Student: The target is enoyl-CoA hydratase from Chloroflexota: MRIAKSSAYFVVGFSGIALAPDSGISIFLPKYIGLGRAQEYFYSNKKISAQLGYEWGLVNQVGGFNYQRLVMQIAADHAKGPREAFAAGKKAFNRAILPNLEDALNYEGILQDVAGKSAEHKEGVKAFFEKRHPRFE

The starting minibinder is: SNEEFLRELAALAREIDPSLTVEVSDDGTRLTVTGPDGRPVYIDVPAAADQEVVFLNADPNDRPPDAEFIYVDDN

Modelled complex:
Amino acid sequence: MRIAKSSAYFVVGFSGIALAPDSGISIFLPKYIGLGRAQEYFYSNKKISAQLGYEWGLVNQVGGFNYQRLVMQIAADHAKGPREAFAAGKKAFNRAILPNLEDALNYEGILQDVAGKSAEHKEGVKAFFEKRHPRFE
Amino acid sequence: SNEEFLRELAALAREIDPSLTVEVSDDGTRLTVTGPDGRPVYIDVPAAADQEVVFLNADPNDRPPDAEFIYVDDN
Repeated sequence: MRIAKSSAYFVVGFSGIALAPDSGISIFLPKYIGLGRAQEYFYSNKKISAQLGYEWGLVNQVGGFNYQRLVMQIAADHAKGPREAFAAGKKAFNRAILPNLEDALNYEGILQDVAGKSAEHKEGVKAFFEKRHPRFE
Repeated sequence: SNEEFLRELAALAREIDPSLTVEVSDDGTRLTVTGPDGRPVYIDVPAAADQEVVFLNADPNDRPPDAEFIYVDDN
């Protein structure tokens, strides 16, 4: 479960430094927001606002000035619930959504190894530390 | 800091419900919230999220994914 502050945003980030998807993003993000939005935001490196994340199902709750109280109230309610059933439910949902997670992570690793050795990635990292726009050939 | 944020949450937990037991991990990355039956829920703050996003979890071995796209920097 994700709880975000109203000022929060999400960035895929990988394409901004000329990397392929990593950390399961290729299988997770389409499941949360749909394949079309996942591709759009990966290619564009655009920000997903907390409000859009809530509307699309990436974020379960958004808090404003009450953020800390919202977080703790939800945690308190969960701490009084059937936590073994909650943990089992999470495992069941994850298996149902991600039946090929290991294969997807392995394939991401292969693709990322190639991208991570590229001249584009070296330029992306250099531009990031130099606080300038990267020049991709 | 993330540790200071979690300690503020711990103080707030005692205000909201005094039956809860709360404990910040030694490395300052996880708040454990334990209900009356002694079984915990975890609040994890990923380093990249800068306290803007938290993860609630019932499984002690489950950690938020390290996907940088999910974590937020409020710049």

Tutor: All the structures and binding effects we discuss are computed predictions, not measurements.

Student: What do the binder swaps E8G, V33G and V54L do?

Tutor: Computed binding goes far down. Originally, helix residue E8 hydrogen-bonds to target Q68, while strand residues V33 and V54 meet target M72 and I3/V71, respectively. Glycine may destabilize helix and strand, but the mutant cannot be placed reliably, so the cause is uncertain.

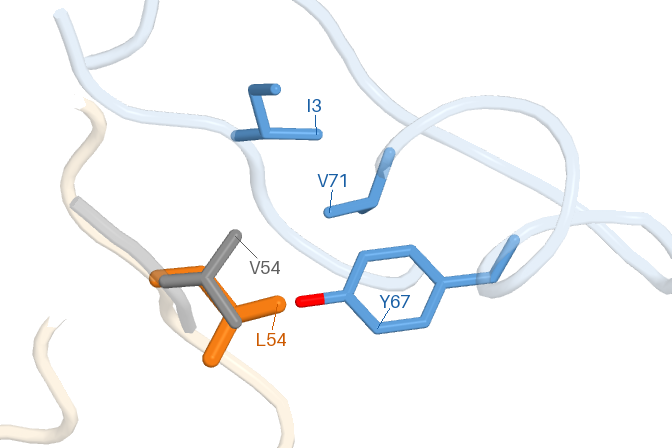
V54L near target I3, Y67 and V71, with the old side chain gray, the new orange and target residues blue. The close-ups each come from a single predicted structure, whose polar contacts are dashed; the text goes by what most predictions agree on, which may be fewer bonds.

Student: What about L9V, F55S and V72A?

Tutor: This mutant is predicted to bind more weakly. Helical L9 rests against target Q68, and strand residues F55 and V72 against target R2 and Y9. Shrinking them probably buries less surface, though the new contacts are unclear.

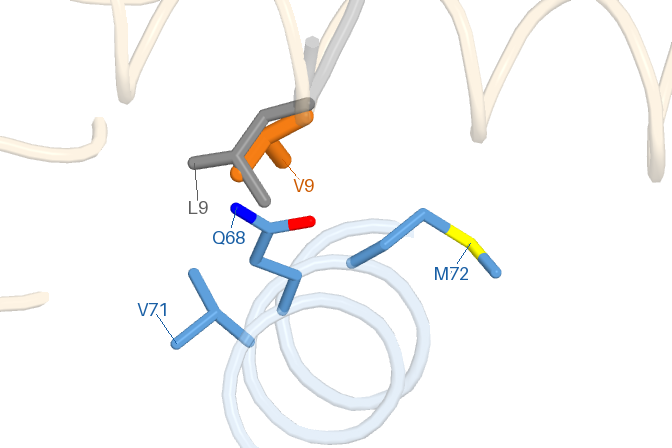
L9V beside target Q68, V71 and M72.

Student: And the loop swaps A67S, F69I and I70W?

Tutor: Computed binding hardly changes. Positions 69 and 70 loosen their hold on the target's hydrophobic patch around F10 and I25. Perhaps in compensation, S67 hydrogen-bonds to target S23, and binder E68 pairs with target R2.

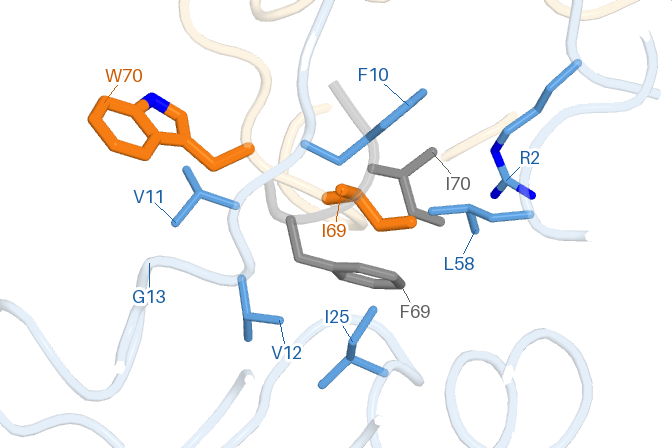
F69I and I70W near target F10, V11 and I25.

Student: How does E8H with V54L fare?

Tutor: It is predicted to impair binding. Histidine may disturb the hydrogen bond to target Q68, or leucine may fit less well against target I3 and V71. There is no dependable pose to tell us which.

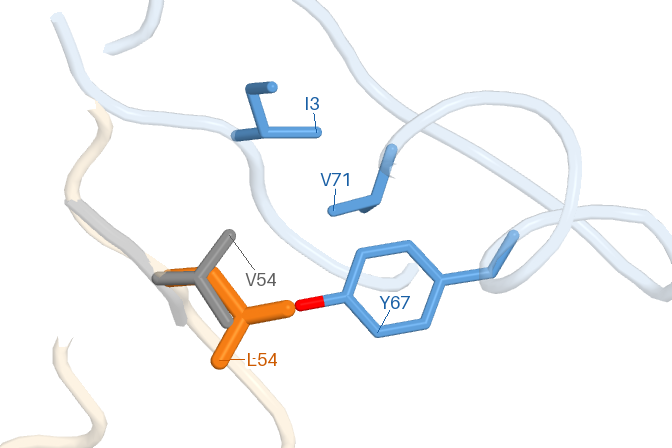
V54L among target I3, Y67 and V71.

Student: What happens with F5N, I16F and V33W?

Tutor: The mutant is predicted to bind much worse, so the start remains the incumbent. Its helix lays F5 against target Y67 and Q68, while I16 and V33 share target M72. Losing one ring and crowding M72 with others could be responsible, but the new arrangement is uncertain.

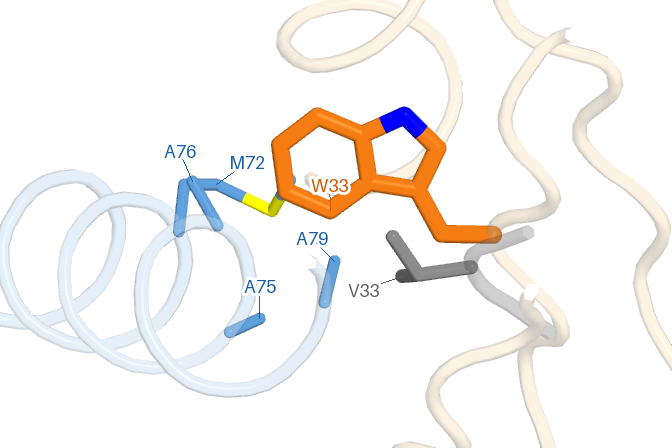
V33W near target M72, A75 and A76.

Student: What about P40A and A58Y?

Tutor: Computed binding goes up, and both swaps enter the incumbent. Loop residue A58 touches only target A87; tyrosine also reaches target F86 and H78, hydrogen-bonding to the histidine. Strand position 40 still just grazes target R83. Tyrosine seems the likelier contributor, though it isn't tested alone.

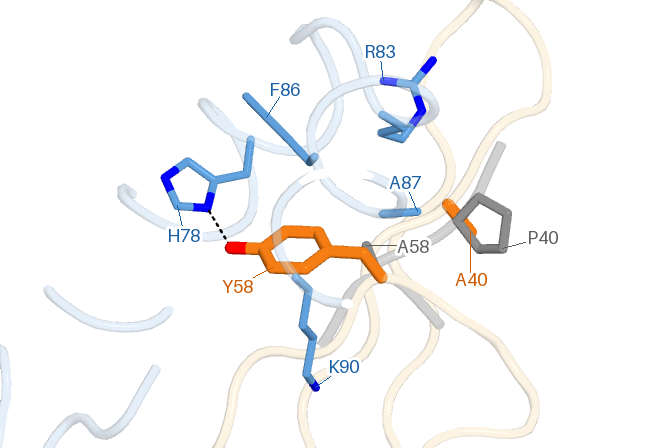
A58Y and P40A with target H78, R83, F86 and A87.

Student: And E8W with L56N?

Tutor: They are predicted to impair binding severely. L56 pairs its strand backbone with target M1 and nestles against target I3 and I74. Polar asparagine probably suits that greasy surface poorly, while E8W removes the carboxylate facing target Q68. No trustworthy pose confirms either explanation.

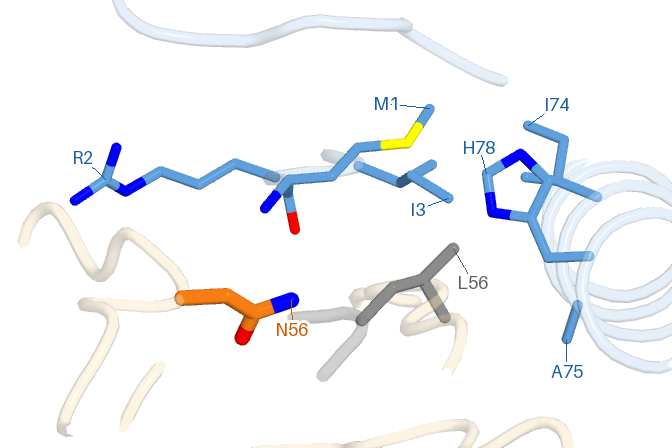
L56N, laid onto the earlier design's pose, near target M1, I3 and I74.

Student: What do L12Q, D50N and E52A do?

Tutor: Computed binding stays about level. Helix position 12 trades packing for a hydrogen bond to target Q68, and loop position 50 has no steady partner. A52 loses glutamate's side-chain contacts but retains backbone bonds to target K5 and Y67, suggesting the carboxylate is dispensable.

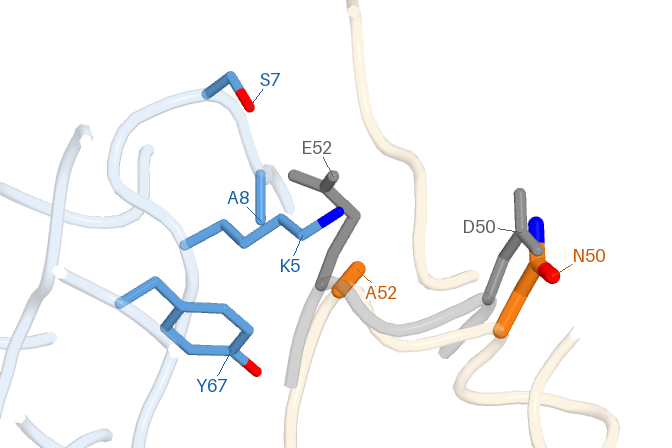
E52A and D50N near target K5, S7 and Y67.

Student: How about the loop swaps L20F and F69R?

Tutor: The mutant is predicted to bind about as well, so the incumbent stays. F20 keeps target A76 and adds A79, while R69 gives up packing against target F10, I25 and F28. Gain and loss may cancel.

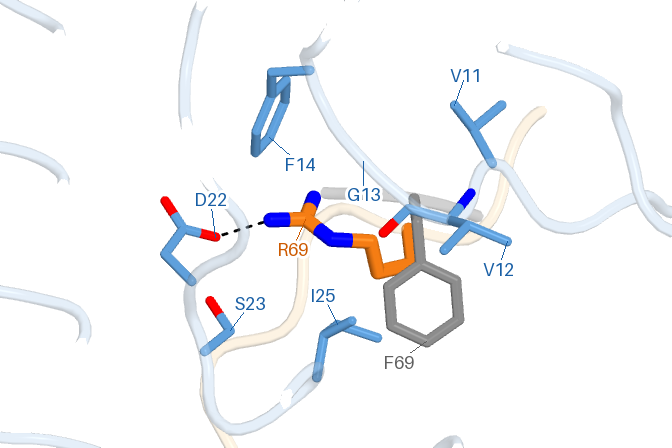
F69R near target V11, S23 and I25.

Student: And I16W, D62E and D73M?

Tutor: Computed binding goes down. On the helix, W16 keeps target Q73 but loses R69 and M72, and binder E15 loses its salt bridge to target R69, perhaps because tryptophan is too bulky. Loop residue E62 still pairs with target K90; strand position 73 shifts from target Y9 to G13.

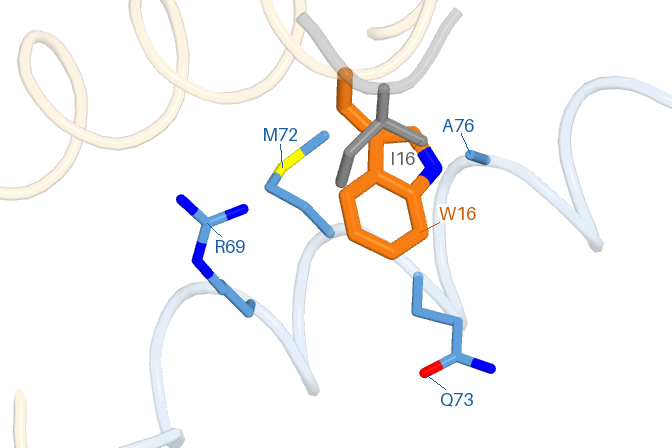
I16W beside target R69, M72 and Q73.

Student: What about L9F and A13M, both in the helix?

Tutor: This mutant is predicted to bind far more weakly. Both positions retain target M72, and F9 adds target V71, but binder E8 and L12 lose target Q68. The larger side chains may prop the helix away.

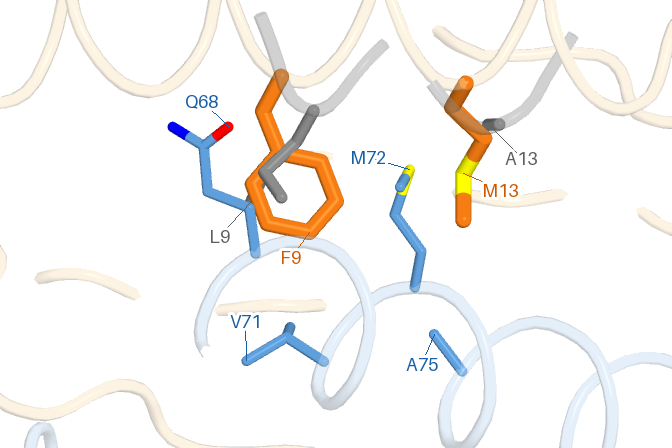
L9F and A13M facing target Q68, V71 and M72.

Student: How do F5H, R39V and A40W fare?

Tutor: Computed binding drops sharply, leaving no reliable pose. Valine cannot reproduce strand residue R39's salt bridge to target E84, histidine may cover target Y67 less well, and tryptophan might crowd target R83.

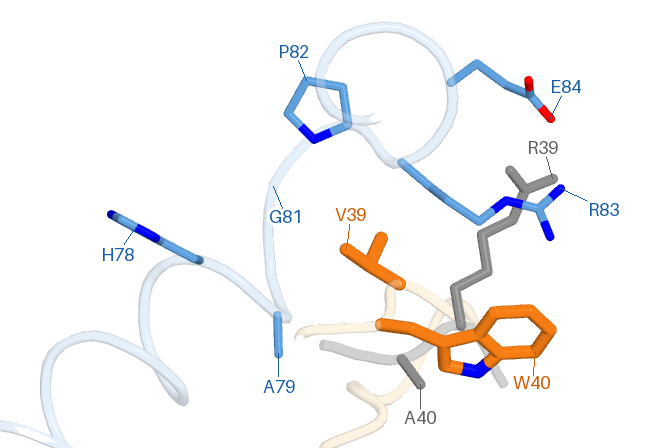
R39V and A40W near target R83 and E84.

Student: And R39K, E52V and D73Y?

Tutor: Together they are predicted to improve binding, and all carry forward. K39 preserves the salt bridge to target E84. V52 sheds glutamate's side-chain hydrogen bonds but still rests on target K5 and A8. Y73 adds packing against target V11 and a backbone bond to target Y9, while binder Y71 pairs with V11's backbone. Better strand pairing may explain the gain.

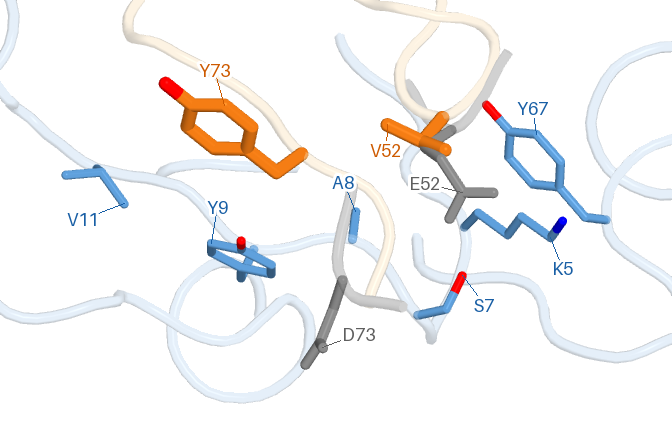
E52V and D73Y with target K5, A8, Y9 and V11.

Student: What do F55W and Y58M do?

Tutor: The mutant is predicted to bind worse. W55 still lies against target R2, but binder L56 loses target I3. M58 keeps tyrosine's packing partners without its hydrogen bond to target H78. That suggests the hydroxyl matters, although either swap could contribute.

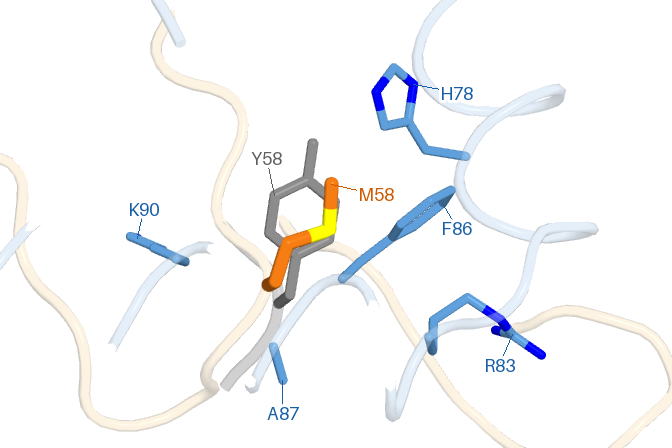
Y58M beside target H78, F86 and A87.

Student: What about L12I, D17W and V54I?

Tutor: Computed binding falls steeply. The isoleucines keep their positions' partners, but loop residue W17 exchanges a salt bridge with target K80 for packing around target M72. Binder I16 and V33 lose M72, and binder I43 loses target V71, so added bulk may displace existing contacts.

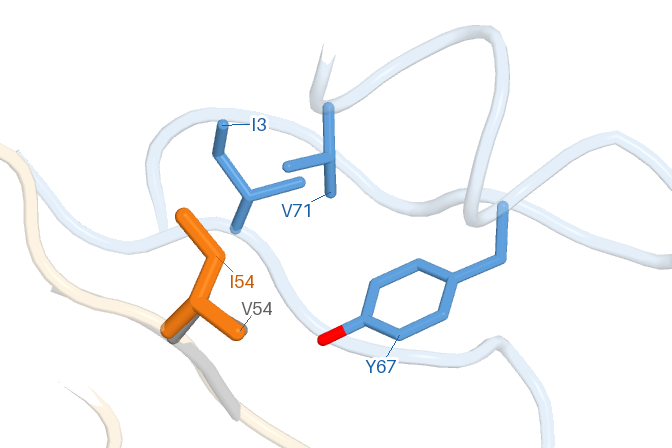
V54I near target I3, Y67 and V71.

Student: And D17E, L56W and I70L?

Tutor: They are predicted to impair binding greatly. E17 retains target K80, W56 spreads onto target V71, A75 and H78, and L70 reaches more of the hydrophobic patch. Yet binder I16 and I43 lose target M72 and V71, respectively. Those established contacts may matter more than the new ones.

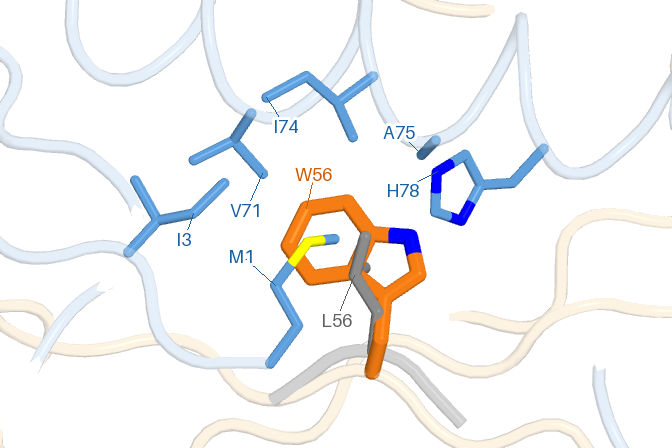
W56, from L56W, among target M1, V71, A75 and H78.

Student: How about V33W with F69G?

Tutor: This mutant is predicted to bind more weakly. W33 extends from target M72 to A75 and A76, but binder L9, A13 and D17 lose target V71, M72 and K80, respectively, again suggesting crowding. Position 69 only brushes the target either way.

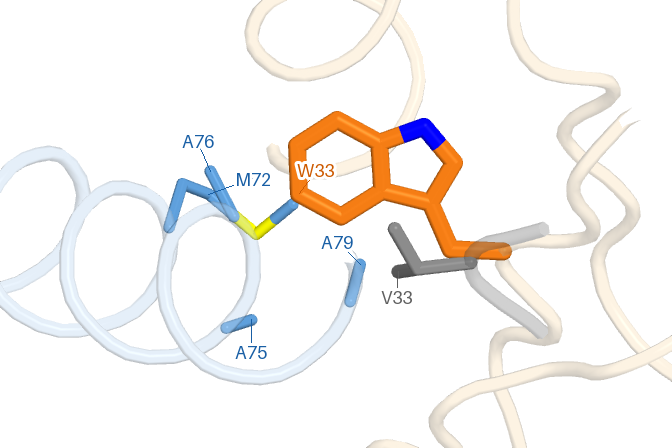
V33W facing target M72, A75 and A76.

Student: What do the loop swaps G28A, Q51G and V52L do?

Tutor: The mutant is predicted to bind more tightly and becomes the incumbent. G51 gains a backbone hydrogen bond to target Y67, possibly through glycine's flexibility. L52 keeps valine's partners, and position 28 makes no lasting contact. No swap can be credited individually.

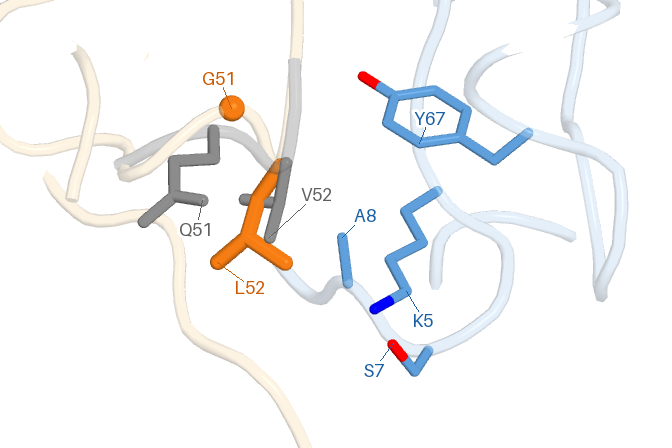
V52L and Q51G near target K5, A8 and Y67.

Student: And A48G, A49S and L52V?

Tutor: Computed binding is essentially unchanged. Loop positions 48 and 49 have no steady partners. V52 loses packing against target K5 and A8 but keeps its backbone bonds, and a new salt bridge from binder D74 to target K5 may compensate.

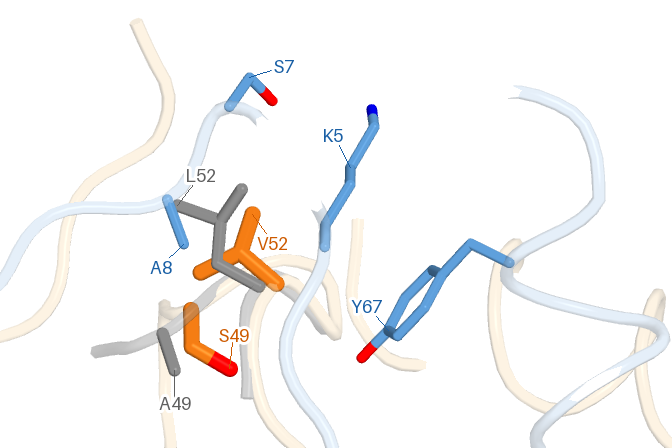
L52V and A49S near target K5, A8 and Y67.

Student: Which design comes out best?

Tutor: The incumbent, carrying G28A, R39K, P40A, Q51G, E52L, A58Y and D73Y, is predicted to bind far more tightly than the start: SNEEFLRELAALAREIDPSLTVEVSDDATRLTVTGPDGKAVYIDVPAAADGLVVFLNYDPNDRPPDAEFIYVYDN

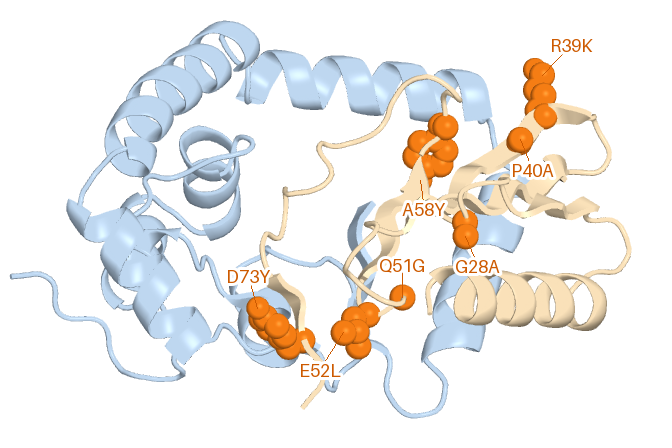
The final complex, with the target pale blue, the binder pale orange and changed side chains as orange spheres.

Student: What does this target want from a binder?

Tutor: The predictions favor modest hydrophobic side chains along the target helix around V71 and M72, as supplied by binder L9, A13, I16, V33 and I43. They also favor backbone pairing: binder 52, 54 and 56 with target K5, I3 and M1, and binder 71 and 73 with target V11 and Y9. The best design keeps valine at 54 and leucine at 56, with glycine at 51 and tyrosines at 58 and 73. Its charges complement the target's: binder E15, D17, K39, D59 and D62 meet target R69, K80, E84, K91 and K90.

Binder positions 52 and 69 tolerate varied side chains. Since swaps come in groups, individual preferences remain inferences, but the predictions argue against stripping hydrophobic contacts, making 56 polar, or forcing large rings into 9, 16, 17, 33 or 56, where extra bulk tends to accompany lost contacts nearby.